Q: The target is a bacterial NIPSNAP domain-containing protein.

Target sequence: MIPRRRHMIVVRDVFQIEPEKMKQAKDEIKQHRQLTAPLGYRLARVMTDLSGDFYTLVFESEFASLADYEKALKNILADKGWQASYGRLRKMIRSGRREIYTVVD

Starting binder sequence: DDLIKRAAFLIKAGLVMDPTAKKKDLSEEELEAIARDIKKIAKEVGGNLAEGRRRVRKKYAPISPMLSGFELALNLLARQ

Here is the predicted structure of the unmutated complex.
């Protein structure tokens, strides 16, 4: 463990999933998460709605810096496994947004 | 230069990852042209990043409703 590294960037994706494809999307994200972790793009949390809009899937990823995020992006965009997995996932997404935050301690 | 290329990459990554993007197969030249336009916006707003973000959103939402790559490019090119 490297106890002095802090996560300074949070990337949150909030996706509205086609109702009939929610089970498929949850299954795909399990594989997706395994594909991206060794590439430096780790999904710290994957969540679904308990309240609010039905069929909501939320990803939160954490990075030490913007530079680490850029590197992780380069890794996943070049990876054929990621391309195939995200290609399947995006067909299940009806709409969505990405929010990127700087962490305030 | 290196900042334009980094900004162009952030725009490209945002487009690839936006499931609602209207145009995601932009050439490197097109991406760099957008990055240069965002740099111009950053200079025009003179450090007013809230206004810069508003202008970037208005101009580029037709291409990519999520806009995160364009907004990160703005922050990078503004040279806080």
């Amino acid at each position: 463990m490297i106890p002095r590294r802090r996560h300074m960037i949070v990337v949150r994706d909030v996706f509205q999933i086609e109702p009939e494809k929610m089970k498929q999307a949850k299954d795909e994200i399990k594989q997706h998460r395994q594909l991206t972790a060794p590439l430096g793009y780790r999904l710290a949390r994957v969540m679904t709605d308990l309240s609010g809009d039905f069929y909501t899937l939320v990803f939160e990823s954490e990075f030490a810096s913007l530079a680490d995020y850029e590197k992780a992006l380069k890794n996943i965009l070049a990876d054929k496994g990621w391309q195939a997995s995200y290609g399947r996932l995006r067909k299940m997404i009806r709409s969505g947004r990405r929010e990127i935050y700087t962490v305030v301690d | 230069d290196d900042l334009i290329k980094r900004a162009a990459f952030l725009i490209k990554a945002g487009l690839v990852m936006d499931p609602t993007a209207k145009k995601k197969d932009l050439s490197e030249e097109e991406l760099e042209a957008i990055a240069r336009d965002i740099k111009k916006i950053a200079k025009e707003v003179g450090g007013n990043l809230a206004e810069g973000r508003r202008r970037v959103r208005k101009k580029y939402a037709p291409i990519s409703p999520m806009l995160s790559g364009f907004e990160l490019a703005l922050n990078l090119l503004a040279r806080q």

A: All structures and outcomes discussed here are computed predictions, plausible but untested by experiment.

Q: What does the binder substitution N75S do?

A: It is predicted to be helpful, and this variant becomes the current lead. Neither side chain at this helix 4 position keeps contact with the target. Elsewhere, binder P19 gains the target's R90 and binder M66 gains its F15, but no direct contact explains the benefit.

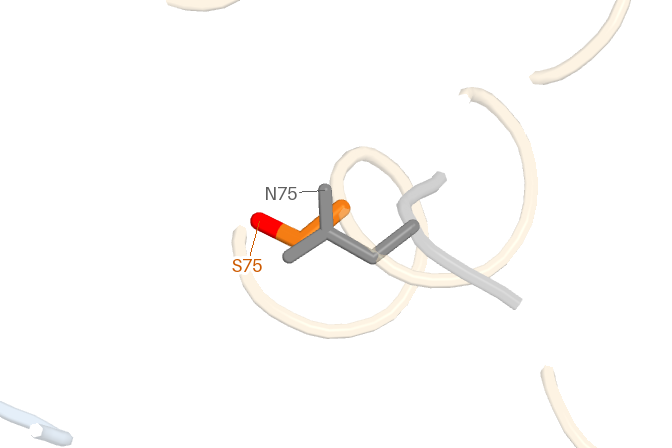
N75S, with the old side chain gray and the new one orange; target residues, blue in close-ups, are too distant to appear here. Each close-up shows one of several predicted models, with close polar atoms joined by dashes; some don't hold up in repeat predictions, and the text doesn't count them.

Q: And S68G on top of that?

A: It is predicted to be harmless but no help, so it is not kept. The binder's loop serine rests against target R98, whereas glycine only grazes R98 and I100. That side chain seems to contribute little.

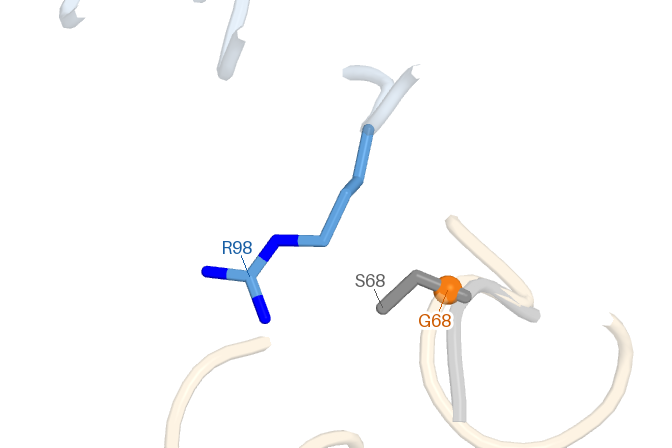
S68G beside target R98.

Q: What about R6Y, D18V, M66N and L72W together?

A: This variant comes out far behind, with no reliable placement in the prediction. In the current lead, R6 forms a salt bridge with target E70, D18 brushes target R90, M66 lies on the target's strands, and L72 sits against target L66, Y69 and I100. Lost charge pairing, lost packing or crowding could each be responsible.

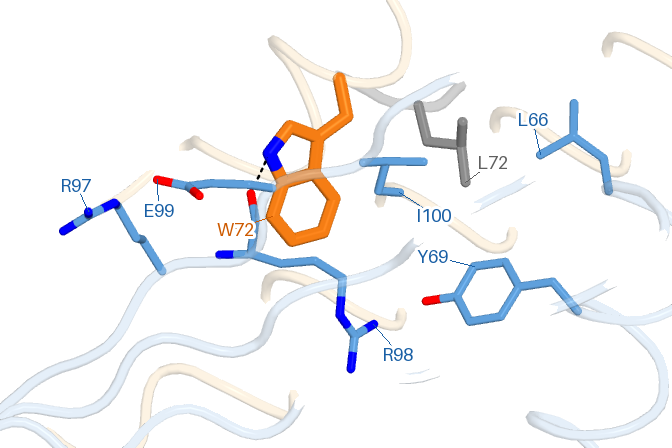
L72W with target L66, Y69, R97, R98, E99 and I100.

Q: How does A13K fare?

A: It is predicted to be very harmful. The alanine in binder helix 1 lies against target L73, and with lysine no dependable binding arrangement emerges. A long, charged side chain probably suits this close hydrophobic spot poorly.

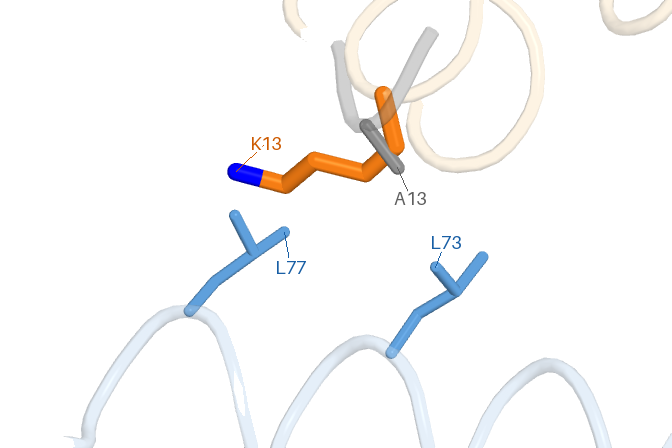
A13K near target L73 and L77.

Q: What happens with L67F and L74F?

A: They are predicted to stabilize the complex, and both join the current lead. The binder's loop L67 has no lasting contact, but F67 reaches target D13, F15, R97 and R98, plausibly because a flat ring lies well on these strands. Binder M66 and L76 also gain contacts, while V16 and M17 lose some. Position 74 stays off the interface, so F67 is the likelier cause, though it is not tested alone.

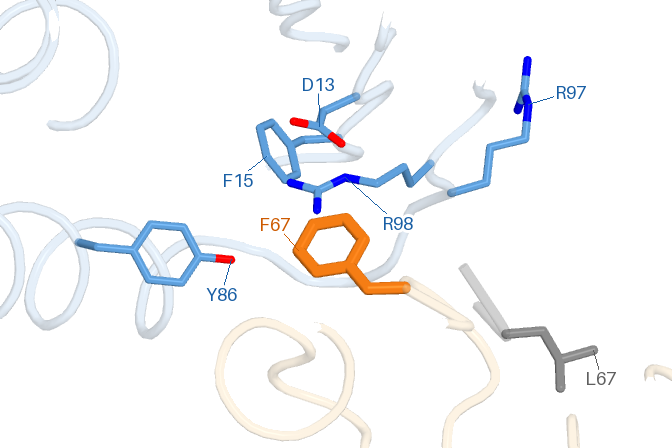
L67F with target D13, F15, Y86, R97 and R98, the old binder overlaid on the new pose.

Q: And A13M, M17V, K24D and F67Q?

A: The prediction puts this variant far behind. Binder M13 packs against target L73 and L77, and D24 removes a positive charge near target R90. However, the shorter V17 loses target W82, and Q67 gives up all of the ring's strand contacts. These losses probably outweigh any gain.

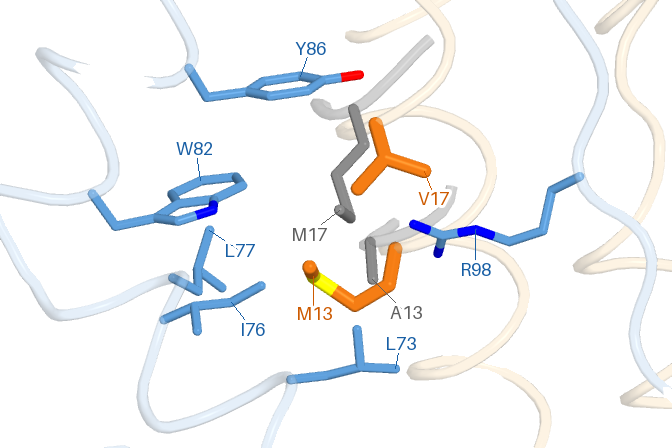
M17V and A13M with target L73, I76, L77, W82, Y86 and R98.

Q: What do M17F, R54E, M66D and L76Y do?

A: They are predicted to destabilize the complex severely. Binder F17 adds contacts with target D13 and L73, but D66 keeps only target S95 and loses the backbone hydrogen bond to R98. Binder Y76 still meets target L66, while binder L72 loses both L66 and Y69. Position 54 stays out of contact. The larger rings may disturb the surrounding fit.

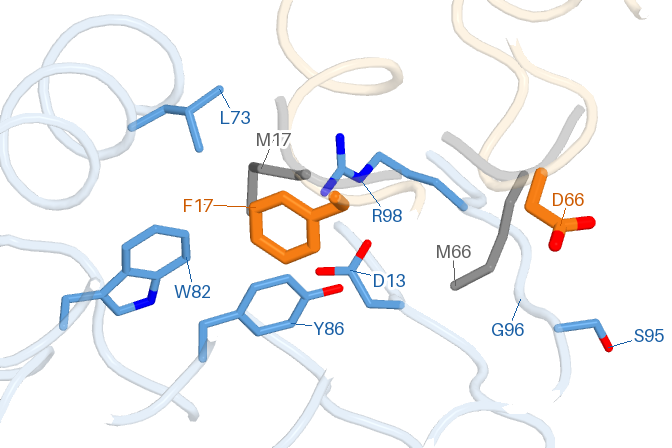
M17F and M66D with target D13, L73, W82, Y86, S95, G96 and R98.

Q: How about M66Q with F67W?

A: The pair comes out level in the prediction, leaving the current lead in place. Binder Q66 packs less widely than methionine but retains the backbone hydrogen bond to target R98. W67 covers the same target residues as phenylalanine and adds a hydrogen bond to the G96 backbone. There appears to be room for a larger ring here.

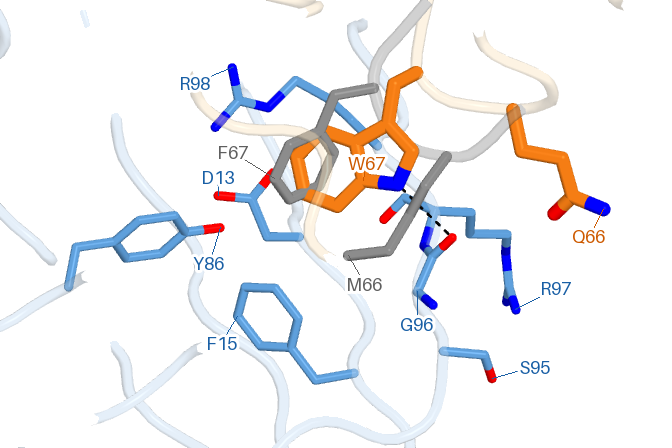
F67W and M66Q with target D13, F15, Y86, S95, G96, R97 and R98.

Q: And D1M, K24E, K39L and M66D?

A: Together they are predicted to be harmless, without benefit, and are not kept. Binder M1 grazes target K74, position 39 makes no contact, and E24 removes a like charge near target R90, although binder K23 now approaches it. This time D66 holds the backbone bond to target R98 and rests on G96 and R97, suggesting that methionine itself is dispensable.

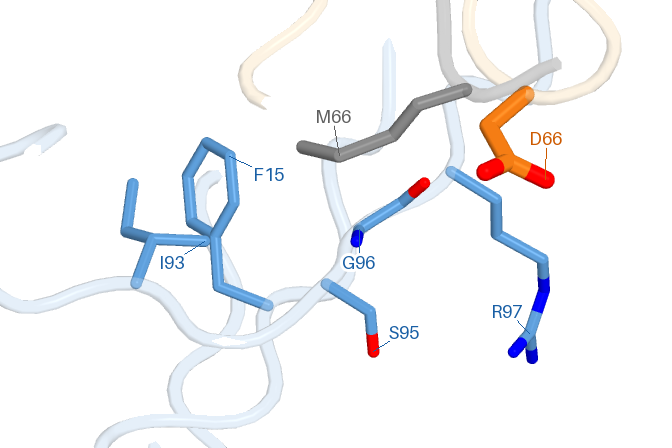
M66D with target F15, I93, S95, G96 and R97.

Q: What does D1M do alone?

A: It makes no appreciable predicted difference, so D1 stays. Neither residue at the binder's N-terminus holds on to the target, and a regained contact between binder M17 and target L73 brings no evident advantage.

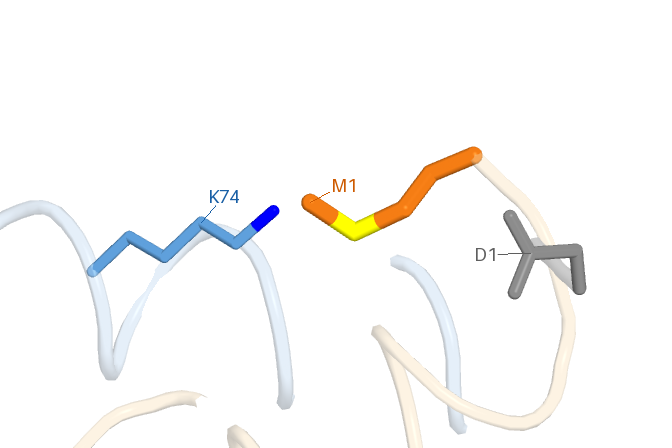
D1M with target K74, the old binder overlaid on the new pose.

Q: What about F9Y, P19Y, K24F and M66T?

A: That combination is predicted to be very harmful. Binder Y9 keeps target L73, K74 and L77, and F24 makes no contact. Y19 spreads across the target's strands and hydrogen bonds to D13, while T66 keeps its backbone bond but packs less. Binder F67 loses target F15, which Y19 now touches, so the two rings may compete for one surface.

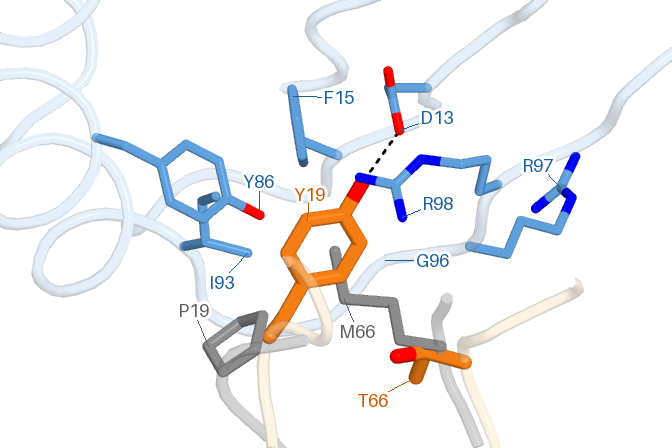
P19Y and M66T with target D13, F15, Y86, I93, G96, R97 and R98.

Q: How do A13F, D18Q, M66S and L76I fare?

A: They come out far behind in the prediction. Where alanine only skims target L73 and L77, binder F13 presses on both and on I76, W82 and R98, and the binder shifts position. Binder Q18 and S66 preserve their backbone bonds, but methionine's packing is gone and binder I76 scarcely reaches target L66. The bulk at position 13 may push the binder out of place.

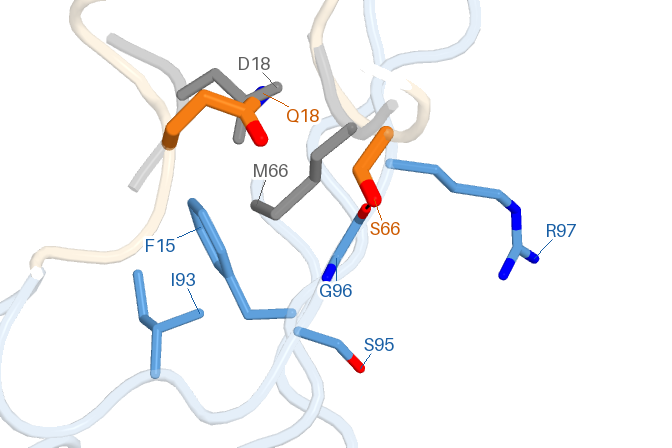
M66S and D18Q with target F15, I93, S95, G96 and R97.

Q: And L10N, K24F, L72F and R79H?

A: These are predicted to destabilize the complex greatly. Binder L10 packs against target E70, whereas N10 only brushes that area. F72 keeps leucine's target partners, L66, Y69 and I100, but binder L76 loses L66. F24 and H79 make no contact. A polar residue at 10 or extra bulk at 72 could be loosening this patch.

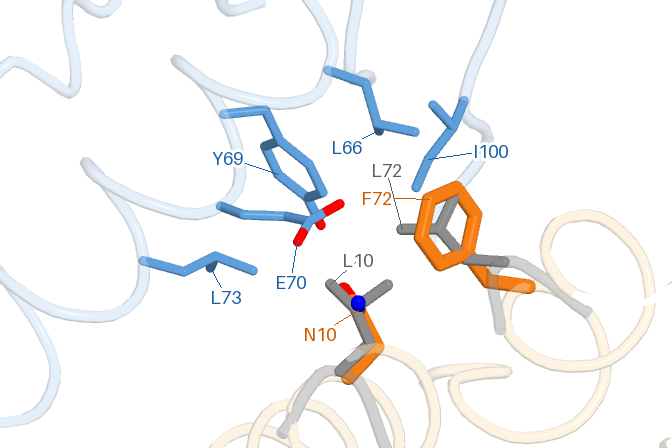
L72F and L10N with target L66, Y69, E70, L73 and I100.

Q: What happens with K43E, A50P, F67P and G69V?

A: The variant comes out behind in the prediction. Binder P67 makes none of the ring's contacts with target D13, F15, R97 and R98, a likely cost. The other substituted positions stay off the target, although proline at 50 might also strain binder helix 3.

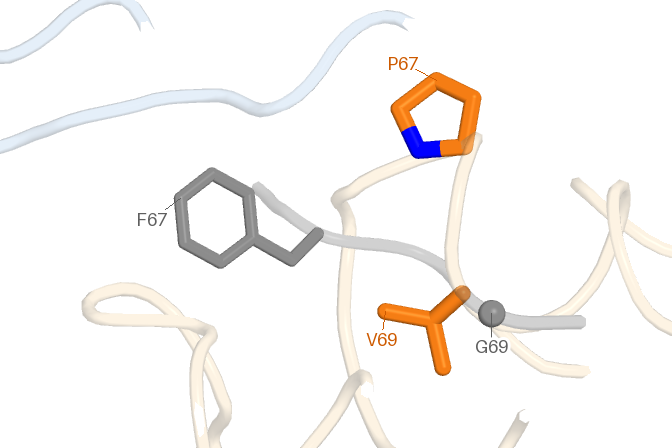
F67P and G69V, the old binder overlaid on the new pose, with no target residue near enough to draw.

Q: What about A13Q, G14S, M17F and T20S?

A: They are predicted to be harmful. Binder Q13 gains a hydrogen bond to target R98, and F17 spreads over target L73, I76, L77, W82 and Y86, while S14 and S20 make no lasting contact. Binder F67, however, loses target F15. Enlarging positions 13 and 17 may compromise the neighboring fit despite the added contacts.

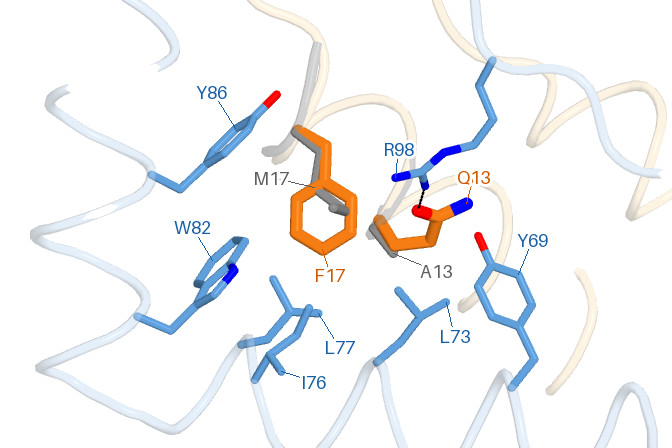
M17F and A13Q with target Y69, L73, I76, L77, W82, Y86 and R98.

Q: And M17Q, D18W, T20W and M66N?

A: This set is predicted to destabilize the complex. Binder Q17 keeps target W82 and hydrogen bonds to R98. The tryptophans occupy the target surface from F15 to G96 and R98 that binder M66 and F67 otherwise cover. N66 loses its backbone bond, and F67 loses target F15 and R98, so one binder loop seems to displace the other.

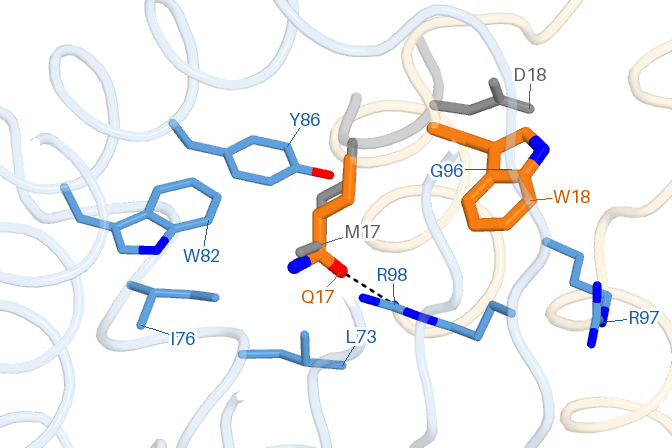
M17Q and D18W with target L73, I76, W82, Y86, G96, R97 and R98.

Q: How do F9Q, K24Y, M66Y and L72I do?

A: They fall far behind in the prediction. Binder Q9 gives up the ring's packing on target L73, K74 and L77, I72 loses target Y69, and Y24 makes no contact. Y66 hydrogen bonds to target D13 but lacks the backbone bond to R98. Several anchors suffer at once, so none can be singled out.

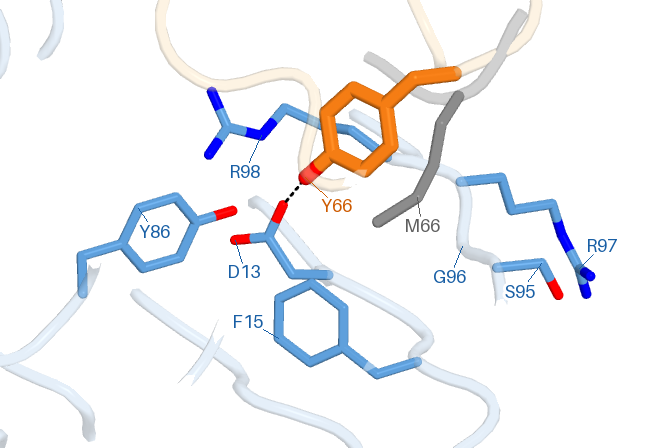
M66Y with target D13, F15, Y86, S95, G96, R97 and R98.

Q: What about V16I, F67Y, G69P and R79Q?

A: This variant comes out ahead in the prediction and becomes the current lead. Binder Y67 no longer packs on target D13 and R97, but keeps F15 and R98 and adds a hydrogen bond to Y86. Like valine, I16 touches target L77 and bonds through its backbone to R90. P69 and Q79 make no contact, while binder L10 gains target L66 and Y69. The new hydroxyl may help, as may stiffening by proline, but neither is isolated.

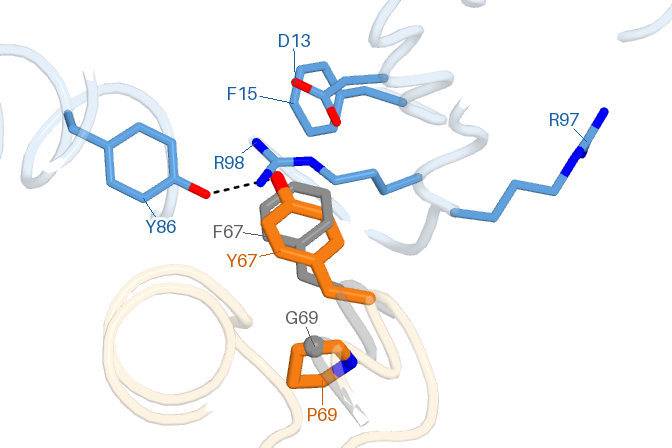
F67Y and G69P with target D13, F15, Y86, R97 and R98.

Q: And L10W?

A: It is predicted to be very harmful. Binder W10 keeps target L66 and E70 but loses Y69. Binder L72 and L76 both lose target L66, and R6 stops packing against target E70. The bulky ring probably wedges apart a cluster that leucine fits.

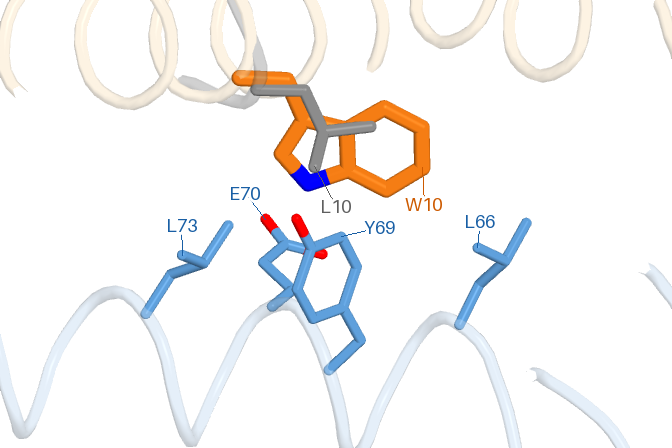
L10W with target L66, Y69, E70 and L73.

Q: Which design is best overall?

A: The one carrying V16I, L67Y, G69P, L74F, N75S and R79Q. It comes out far ahead of the start, with a confidently predicted interface.

Its sequence: DDLIKRAAFLIKAGLIMDPTAKKKDLSEEELEAIARDIKKIAKEVGGNLAEGRRRVRKKYAPISPMYSPFELAFSLLAQQ

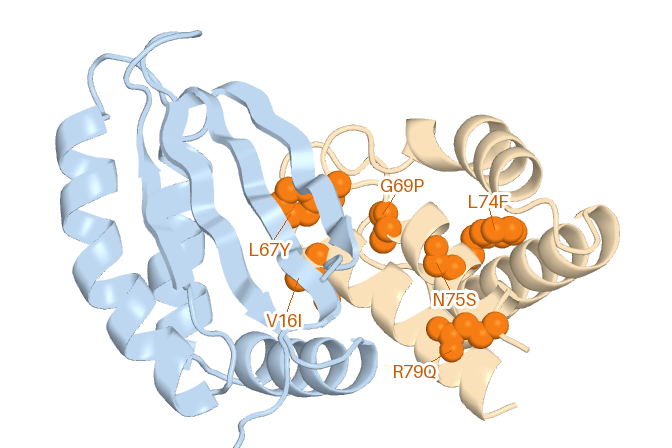
The final complex, with the target pale blue, the binder pale orange and side chains that differ from the start as orange spheres.

Q: What does this target want from a binder?

A: The predictions favor closely fitted hydrophobic side chains against the target's helical surface from L66 to W82. On the binder, that means a ring at 9, leucine at 10, 72 and 76, a small alanine at 13, valine or isoleucine at 16 and a flexible methionine at 17, with R6 pairing with target E70.

On the target's strands, they favor an aromatic residue at binder position 67, where tyrosine also reaches target Y86. Binder position 66 bonds through its backbone to target R98, and accepts glutamine or aspartate in variants that retain this bond.

They disfavor lysine at binder position 13 and tryptophan at 10, each very harmful alone in the prediction. Less certainly, since these come in combinations, they disfavor removing the rings at 9 or 67, enlarging 13, 17 or 72, and putting large rings at 18 to 20. Extra contacts do not appear to pay when they displace existing ones.